# Nanobody variants against a response regulator receiver protein

The target was a response regulator receiver protein from Aureimonas sp. AU4, possibly a single domain of it.

Target sequence: MTTNDVLKNAADSPIAGKRVLIAEDDFYIAADLAYAFEREGAVVVGPLSTLAEGVAAASSGNPLDGAVLDINLFGERTYPLVDMLRERGVPCVLATGYGRSAIPILYQHIPHHQKPFDSQAVIASLFG

Starting nanobody, numbered sequentially rather than by an antibody scheme: EVQLVESGGGLVQAGGSLRLSCVASGITLSGRTLAWYRQPPGNERDWVATIYKDLDFYADSVKGRFTVSRDNAKNTLYLQMNSLEPEDTATYYCWDNKNQIWGQGTLVTVSS

Co-folded model of the target and the binder:
């Protein structure tokens, strides 16, 4: 293993270079999530605060490796966005103020983080 | 093999209307996320509209003028474009989100 050690650097996190969509309408929560992912070397798509912005990002040819989604963006439920991301094979986690019992059964299989949450736990549940 | 083929483009005067079609083969369009994009000359592709089930979403620049729809019996996605402006001049592409594929495009030219 020594021959490849020289190629390692300080940014060899498993999520370095991964593109992550963040859809969250609370400015401070969105900023904290973005900061946590960016510290690990991820490329944040967003943060996006509306369902329409999320739909444009999800229904595009631009690569996405994961998504962190609030259930509600200014009164609009994000479940259509979840469906679009899953259709193209993008793993999702929910980061929301609601508990699991408030999530429709169809979506309860998705990893769920209730506010207040630890951003590192969100990263780990999305990528490992 | 999955293919998407756009048609219905052409030259139209400002204020006019066009209806674009995107016919799919090798897949069934029902229940899929489908989108229209456009590429103005010398520019990148821009999102225009997305349809998923009975929900439709639009870029701000086309809201109120463009309508996306689908006819599942004909396996066809449509874009109705009204009140066309010269800034709408572009090659229009349909997009299948699941397979991540583009059609070949149809050119719309809006003259002033």

All structures and binding outcomes here were computed predictions, not measurements.

## The CDR loops around target M84 and E87

The first variant was F57V/N97Q/K98Y. In the binder's CDR2, F57 had rested against target L51, V55 and M84. In CDR3, N97 had touched target S59 and hydrogen-bonded to E87 and the M84 backbone, while K98 lay against target E87. The variant was predicted to bind far more weakly than the starting design, which remained the incumbent. No reliable pose emerged. Valine may have left the hydrophobic patch underfilled, though no mutation was isolated.

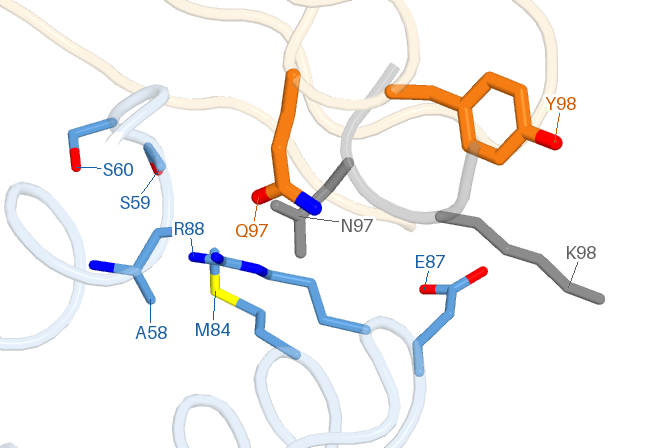
N97Q/K98Y near target S59, M84 and E87, with old side chains gray, new ones orange and target residues blue. Dashes in these pictures mark polar contacts in a single prediction; the text counts only contacts that most of the models share.

T33R replaced a CDR1 threonine that had touched target M84 and hydrogen-bonded to E87 through both backbone and side chain. Predicted binding became far weaker. The nanobody adopted a different pose, with the arginine forming a salt bridge to target E40, touching I123, and hydrogen-bonding to Q120 and the G128 backbone. Arginine was probably too long for the original site.

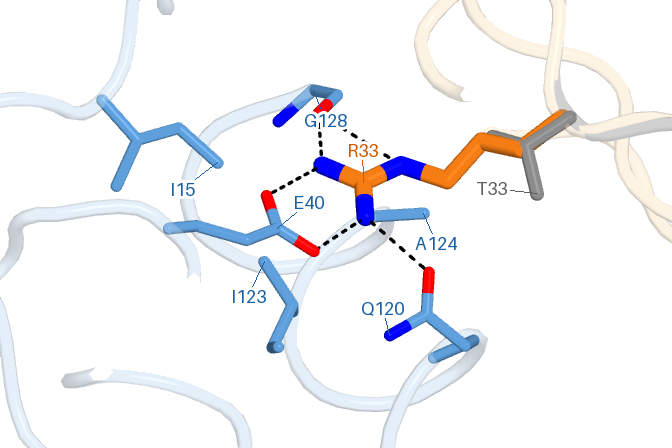
T33R near target E40, Q120, I123 and G128, with the old binder laid onto the new pose.

Y52A/F57R/N97K altered the binder's F57 and N97, both contacts of target M84, along with CDR2's Y52, which had covered target P80, D83 and M84 and hydrogen-bonded to D83. This variant was predicted to bind much more weakly and could not be placed with confidence. Stripping aromatic rings from a largely nonpolar surface was a plausible cause.

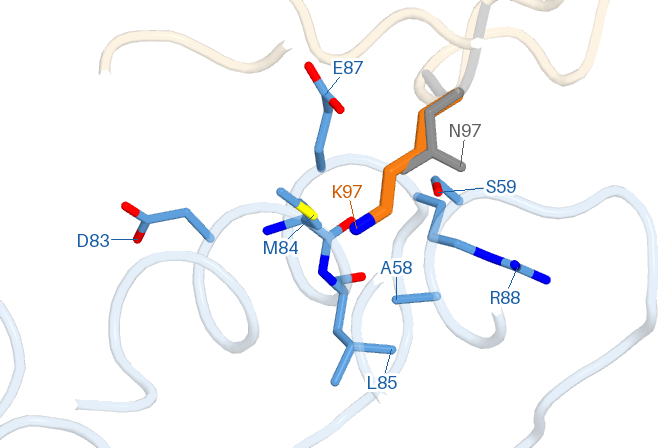
N97K near target S59, M84 and E87, with the variant laid onto the incumbent's pose.

T33R/F57E/Q100H changed the threonine beside target E87, the phenylalanine over target L51 and V55, and a CDR3 glutamine that grazed target S60, G61 and R88. Far weaker binding was predicted, with no dependable pose. T33R had been damaging alone, and glutamate against hydrophobic residues may have added to the cost.

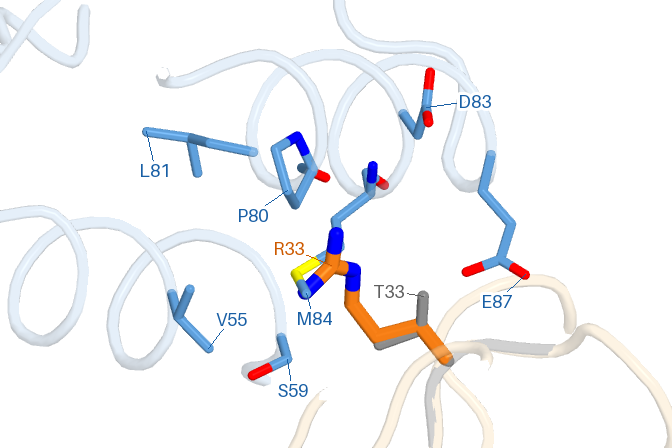
T33R near target D83, M84 and E87, with the variant superposed on the incumbent's pose.

## The surfaces at target P80 and S59

L55Y exchanged a CDR2 leucine that had leaned on target P80. The variant was predicted to bind more tightly and became the incumbent. Tyrosine kept that contact. Elsewhere, binder T50 settled against target S59, binder N97 traded its hydrogen bond with target E87 for one to the A58 backbone, and binder Q100 bonded to the target's S60 backbone. Aromatic faces often pair well with proline, which may explain the gain.

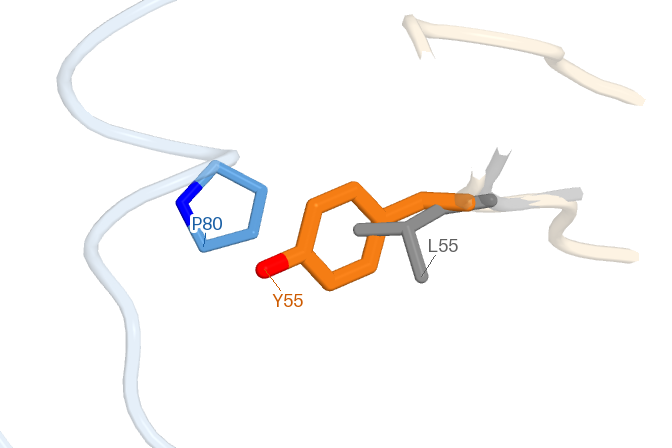
L55Y beside target P80.

A35M/Y55F/W95Y came next. Binder A35 had skimmed target S59, and Y55 had met target P80. CDR3's W95 had lain along target S59, S60 and G61, hydrogen-bonding to the S59 backbone. The combination was predicted to bind far more weakly, and its pose was uncertain. Tyrosine perhaps could not reproduce the indole's bonding geometry, or methionine crowded the same spot.

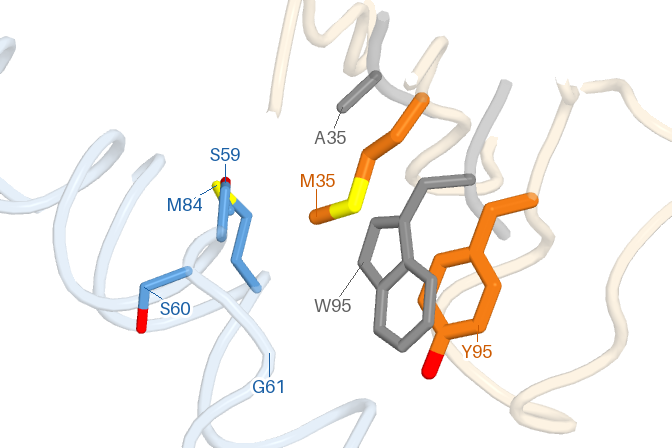
W95Y/A35M near target S59, S60, G61 and M84.

T33V/T50L/K98Y replaced the binder's T33 and K98, both touching target E87, and CDR2's T50, which had contacted target V55, S59 and M84 and hydrogen-bonded to S59. The prediction was for much weaker binding, without a trustworthy pose. Lost hydroxyls or added bulk could have been responsible, but their effects could not be separated.

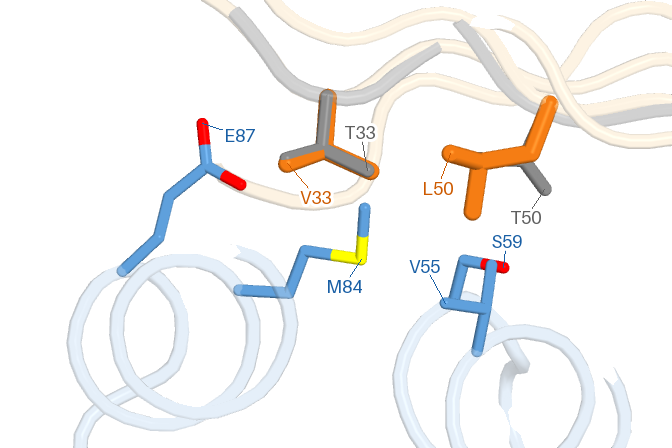
T33V/T50L near target V55, S59, M84 and E87, with the variant laid onto the incumbent's pose.

D54E lengthened an acidic CDR2 residue that had no persistent target contact. Predicted binding was essentially unchanged, and the incumbent stayed. Glutamate found no partner either, so keeping the same charge outside the interface probably mattered little.

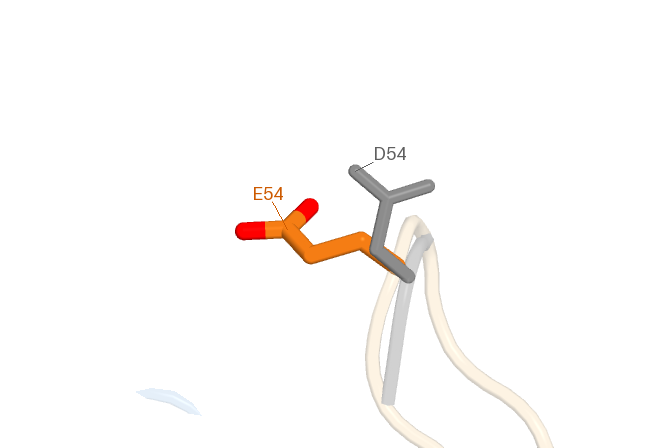
D54E, with no target residue close enough to draw.

F57P/N97G/K98R altered the ring over target L51, V55 and M84, the asparagine bonded to the target's A58 backbone, and the lysine beside target E87. The variant was predicted to bind far more weakly, and no convincing complex formed. Besides removing side-chain contacts, proline could have distorted the CDR2 backbone and glycine could have loosened CDR3.

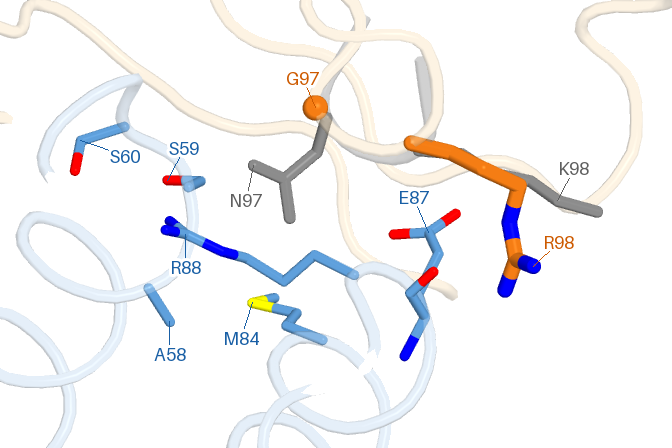
N97G/K98R near target A58, S59 and E87, with the variant superposed on the incumbent's pose.

Y52F removed the hydroxyl from the tyrosine that covered target P80, D83 and M84 and hydrogen-bonded to D83. It was predicted to bind more weakly. Phenylalanine touched the same residues without that bond, and binder K53 gained a salt bridge to target D83. Binder T50 lost target M84, and Q100 lost its bond to the target's S60 backbone. The hydroxyl apparently supplied something the salt bridge could not replace.

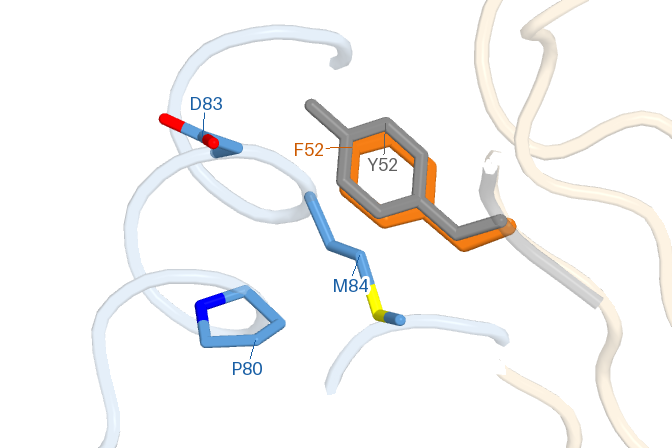
Y52F against target P80, D83 and M84.

G31D/R32K/T50V changed CDR1 residues at the fringe of target E87, together with the threonine hydrogen-bonded to target S59. Predicted binding weakened sharply. Binder D31 and K32 stayed peripheral, while V50 retained target V55 and M84 but lost S59. Binder N97 regained its bond to target E87, and the CDR3 bonds to the target's A58 and S60 backbones disappeared. The missing hydroxyl was a likely cause, although aspartate near a glutamate could also have contributed.

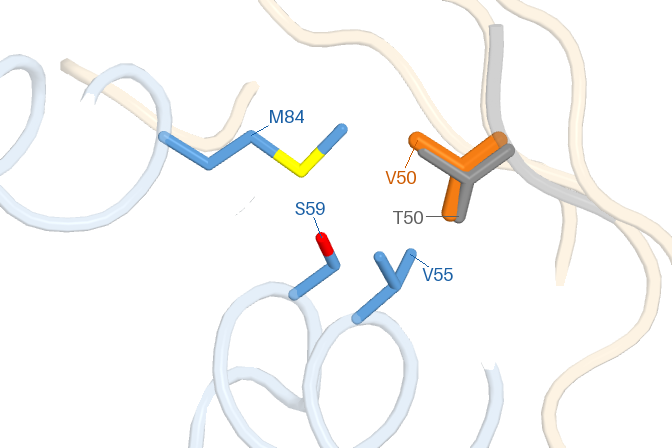
T50V beside target V55, S59 and M84.

Y55I put a branched aliphatic side chain in place of the ring on target P80. This mutant was predicted to bind far more weakly. Isoleucine made no lasting target contact. Binder T33 lost its backbone bond to target E87, and T50 fitted less closely against target S59 and M84. New contacts, including binder N97 to target E87 and Q100 to target R88, did not compensate. Isoleucine probably lacked the reach or flat face needed to cover the proline.

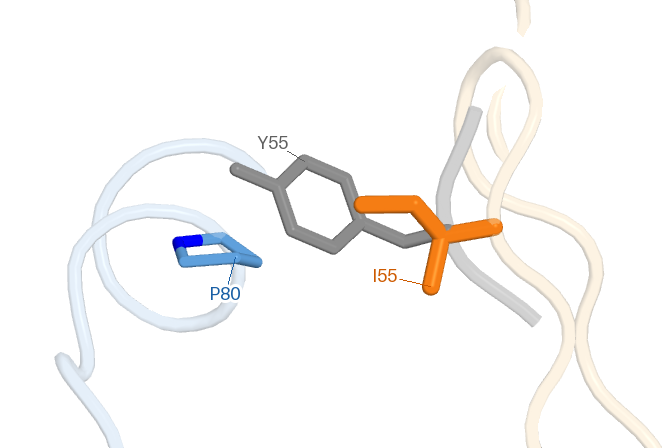
Y55I near target P80.

Y55E/F57T/N97D replaced the rings over target P80, L51, V55 and M84, and the asparagine beside target A58 and S59. Much weaker binding was predicted, and the pose was unresolved. The variant probably suffered from losing nonpolar coverage while bringing negative charge toward a surface bearing target D83 and E87.

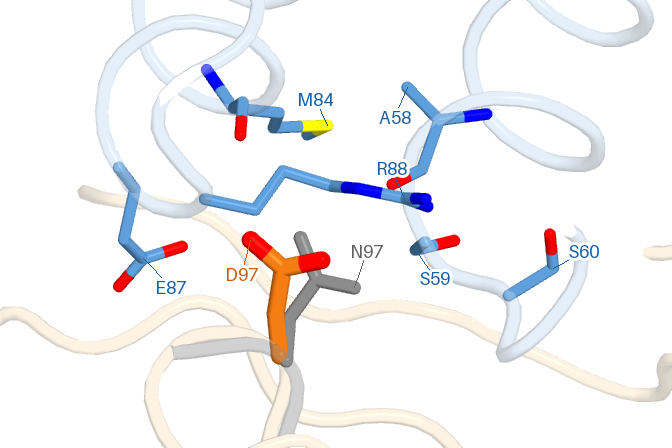
N97D near target A58, S59 and E87, with the variant laid onto the incumbent's pose.

## The target helix from D83 to R88

R32N/T33I/L34N rewrote a stretch of CDR1. Binder R32 had only brushed target E87, T33 had touched target M84 and hydrogen-bonded to E87, and binder L34 had no regular partner. The variant was predicted to bind more tightly and became the incumbent, carrying L55Y with it.

Neither new asparagine held a target contact, but I33 nestled among target S59, M84, E87 and R88. Binder Y52 reached target E87, and Y55 gained contact and a hydrogen bond with target D83. Framework Y37 lost its bond to target S59 and its contact with S60, and binder T50 lost target M84. Isoleucine plausibly filled the space around the methionine better than threonine, though the flanking mutations might have helped by reshaping the loop.

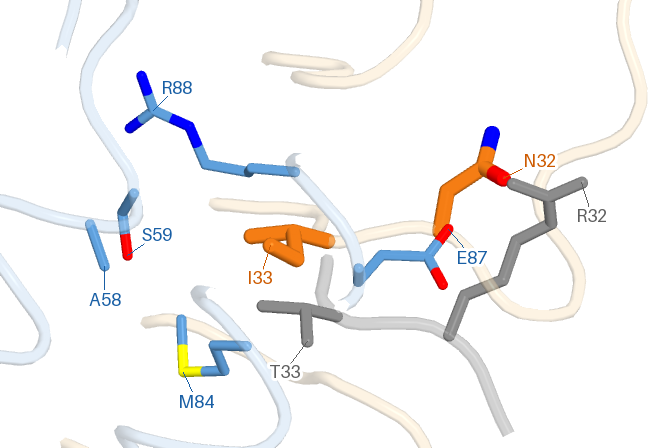
T33I/R32N near target S59, M84, E87 and R88.

Y55H placed a smaller ring where tyrosine had touched target P80 and D83 and hydrogen-bonded to the latter. It was predicted to bind about as tightly, so tyrosine was retained. Histidine contacted only target P80. Framework W47 gained target A52, while binder I33 lost target E87. This suggested that a ring against the proline mattered more than the bond to the aspartate.

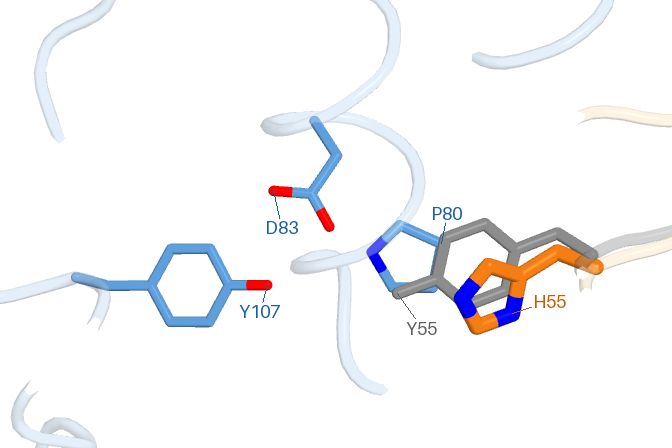
Y55H near target P80, D83 and Y107.

I33L moved the branch point of the side chain seated among target S59, M84, E87 and R88. The isomer was predicted to bind far more weakly. Leucine kept only target S59 and M84. Binder Y55 also lost target D83, and N97 lost its bond to the target's S59 backbone. Hydrophobicity alone seemed insufficient here: branching next to the backbone, shared by threonine and isoleucine, may have helped seat the surrounding loops.

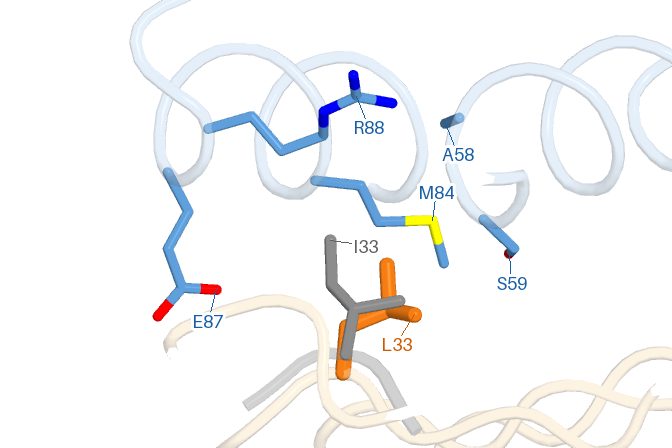
I33L among target S59, M84, E87 and R88.

N97L replaced the CDR3 asparagine that now hydrogen-bonded to the backbones of target S59 and S60. Predicted binding stayed about level, and the mutation was not kept. Leucine lay against target R88 and binder W47 gained target A52, while I33 lost target E87 and R88 and Y55 sat less closely against target D83. New nonpolar contact may have offset the lost bonds.

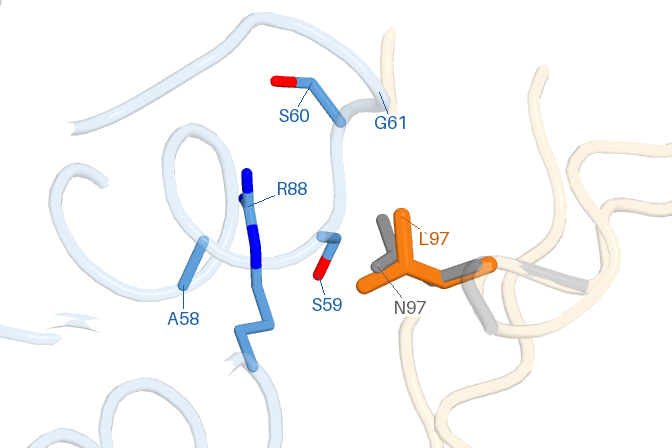
N97L near target S59, S60 and R88.

## The interface as a whole

The best design was R32N/T33I/L34N/L55Y. It was predicted to bind far more tightly than the start, with a confidently modelled interface.

Final sequence: EVQLVESGGGLVQAGGSLRLSCVASGITLSGNINAWYRQPPGNERDWVATIYKDYDFYADSVKGRFTVSRDNAKNTLYLQMNSLEPEDTATYYCWDNKNQIWGQGTLVTVSS

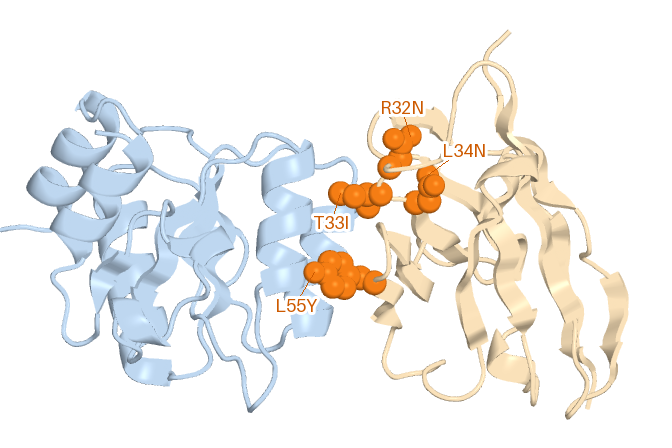
The final complex, with the target pale blue, the binder pale orange and the R32N/T33I/L34N/L55Y side chains as orange spheres.

The predictions favored a binder that covered the target's nonpolar L51, V55, P80 and M84 and hydrogen-bonded around them. In CDR2, that meant tyrosine or histidine at 55 against target P80, and a hydroxyl-bearing ring at 52, which in the final model bonded to target E87. In CDR1, isoleucine at 33, introduced alongside N32 and N34, suited the space beside target M84.

Binder T50 bonded to target S59, F57 covered target L51, V55 and P80, and W95 bonded to the target's S59 backbone. The predictions favored keeping this small hydroxyl and these large rings, although they were changed only in combinations. Framework W47, against target V55 and A56, went untested. Binder position 97 accepted asparagine or leucine, and 54 accepted either acid.

The predictions disfavored arginine or leucine at 33, isoleucine at 55, phenylalanine at 52, and every combination tried that traded the CDR2 rings for small or charged side chains.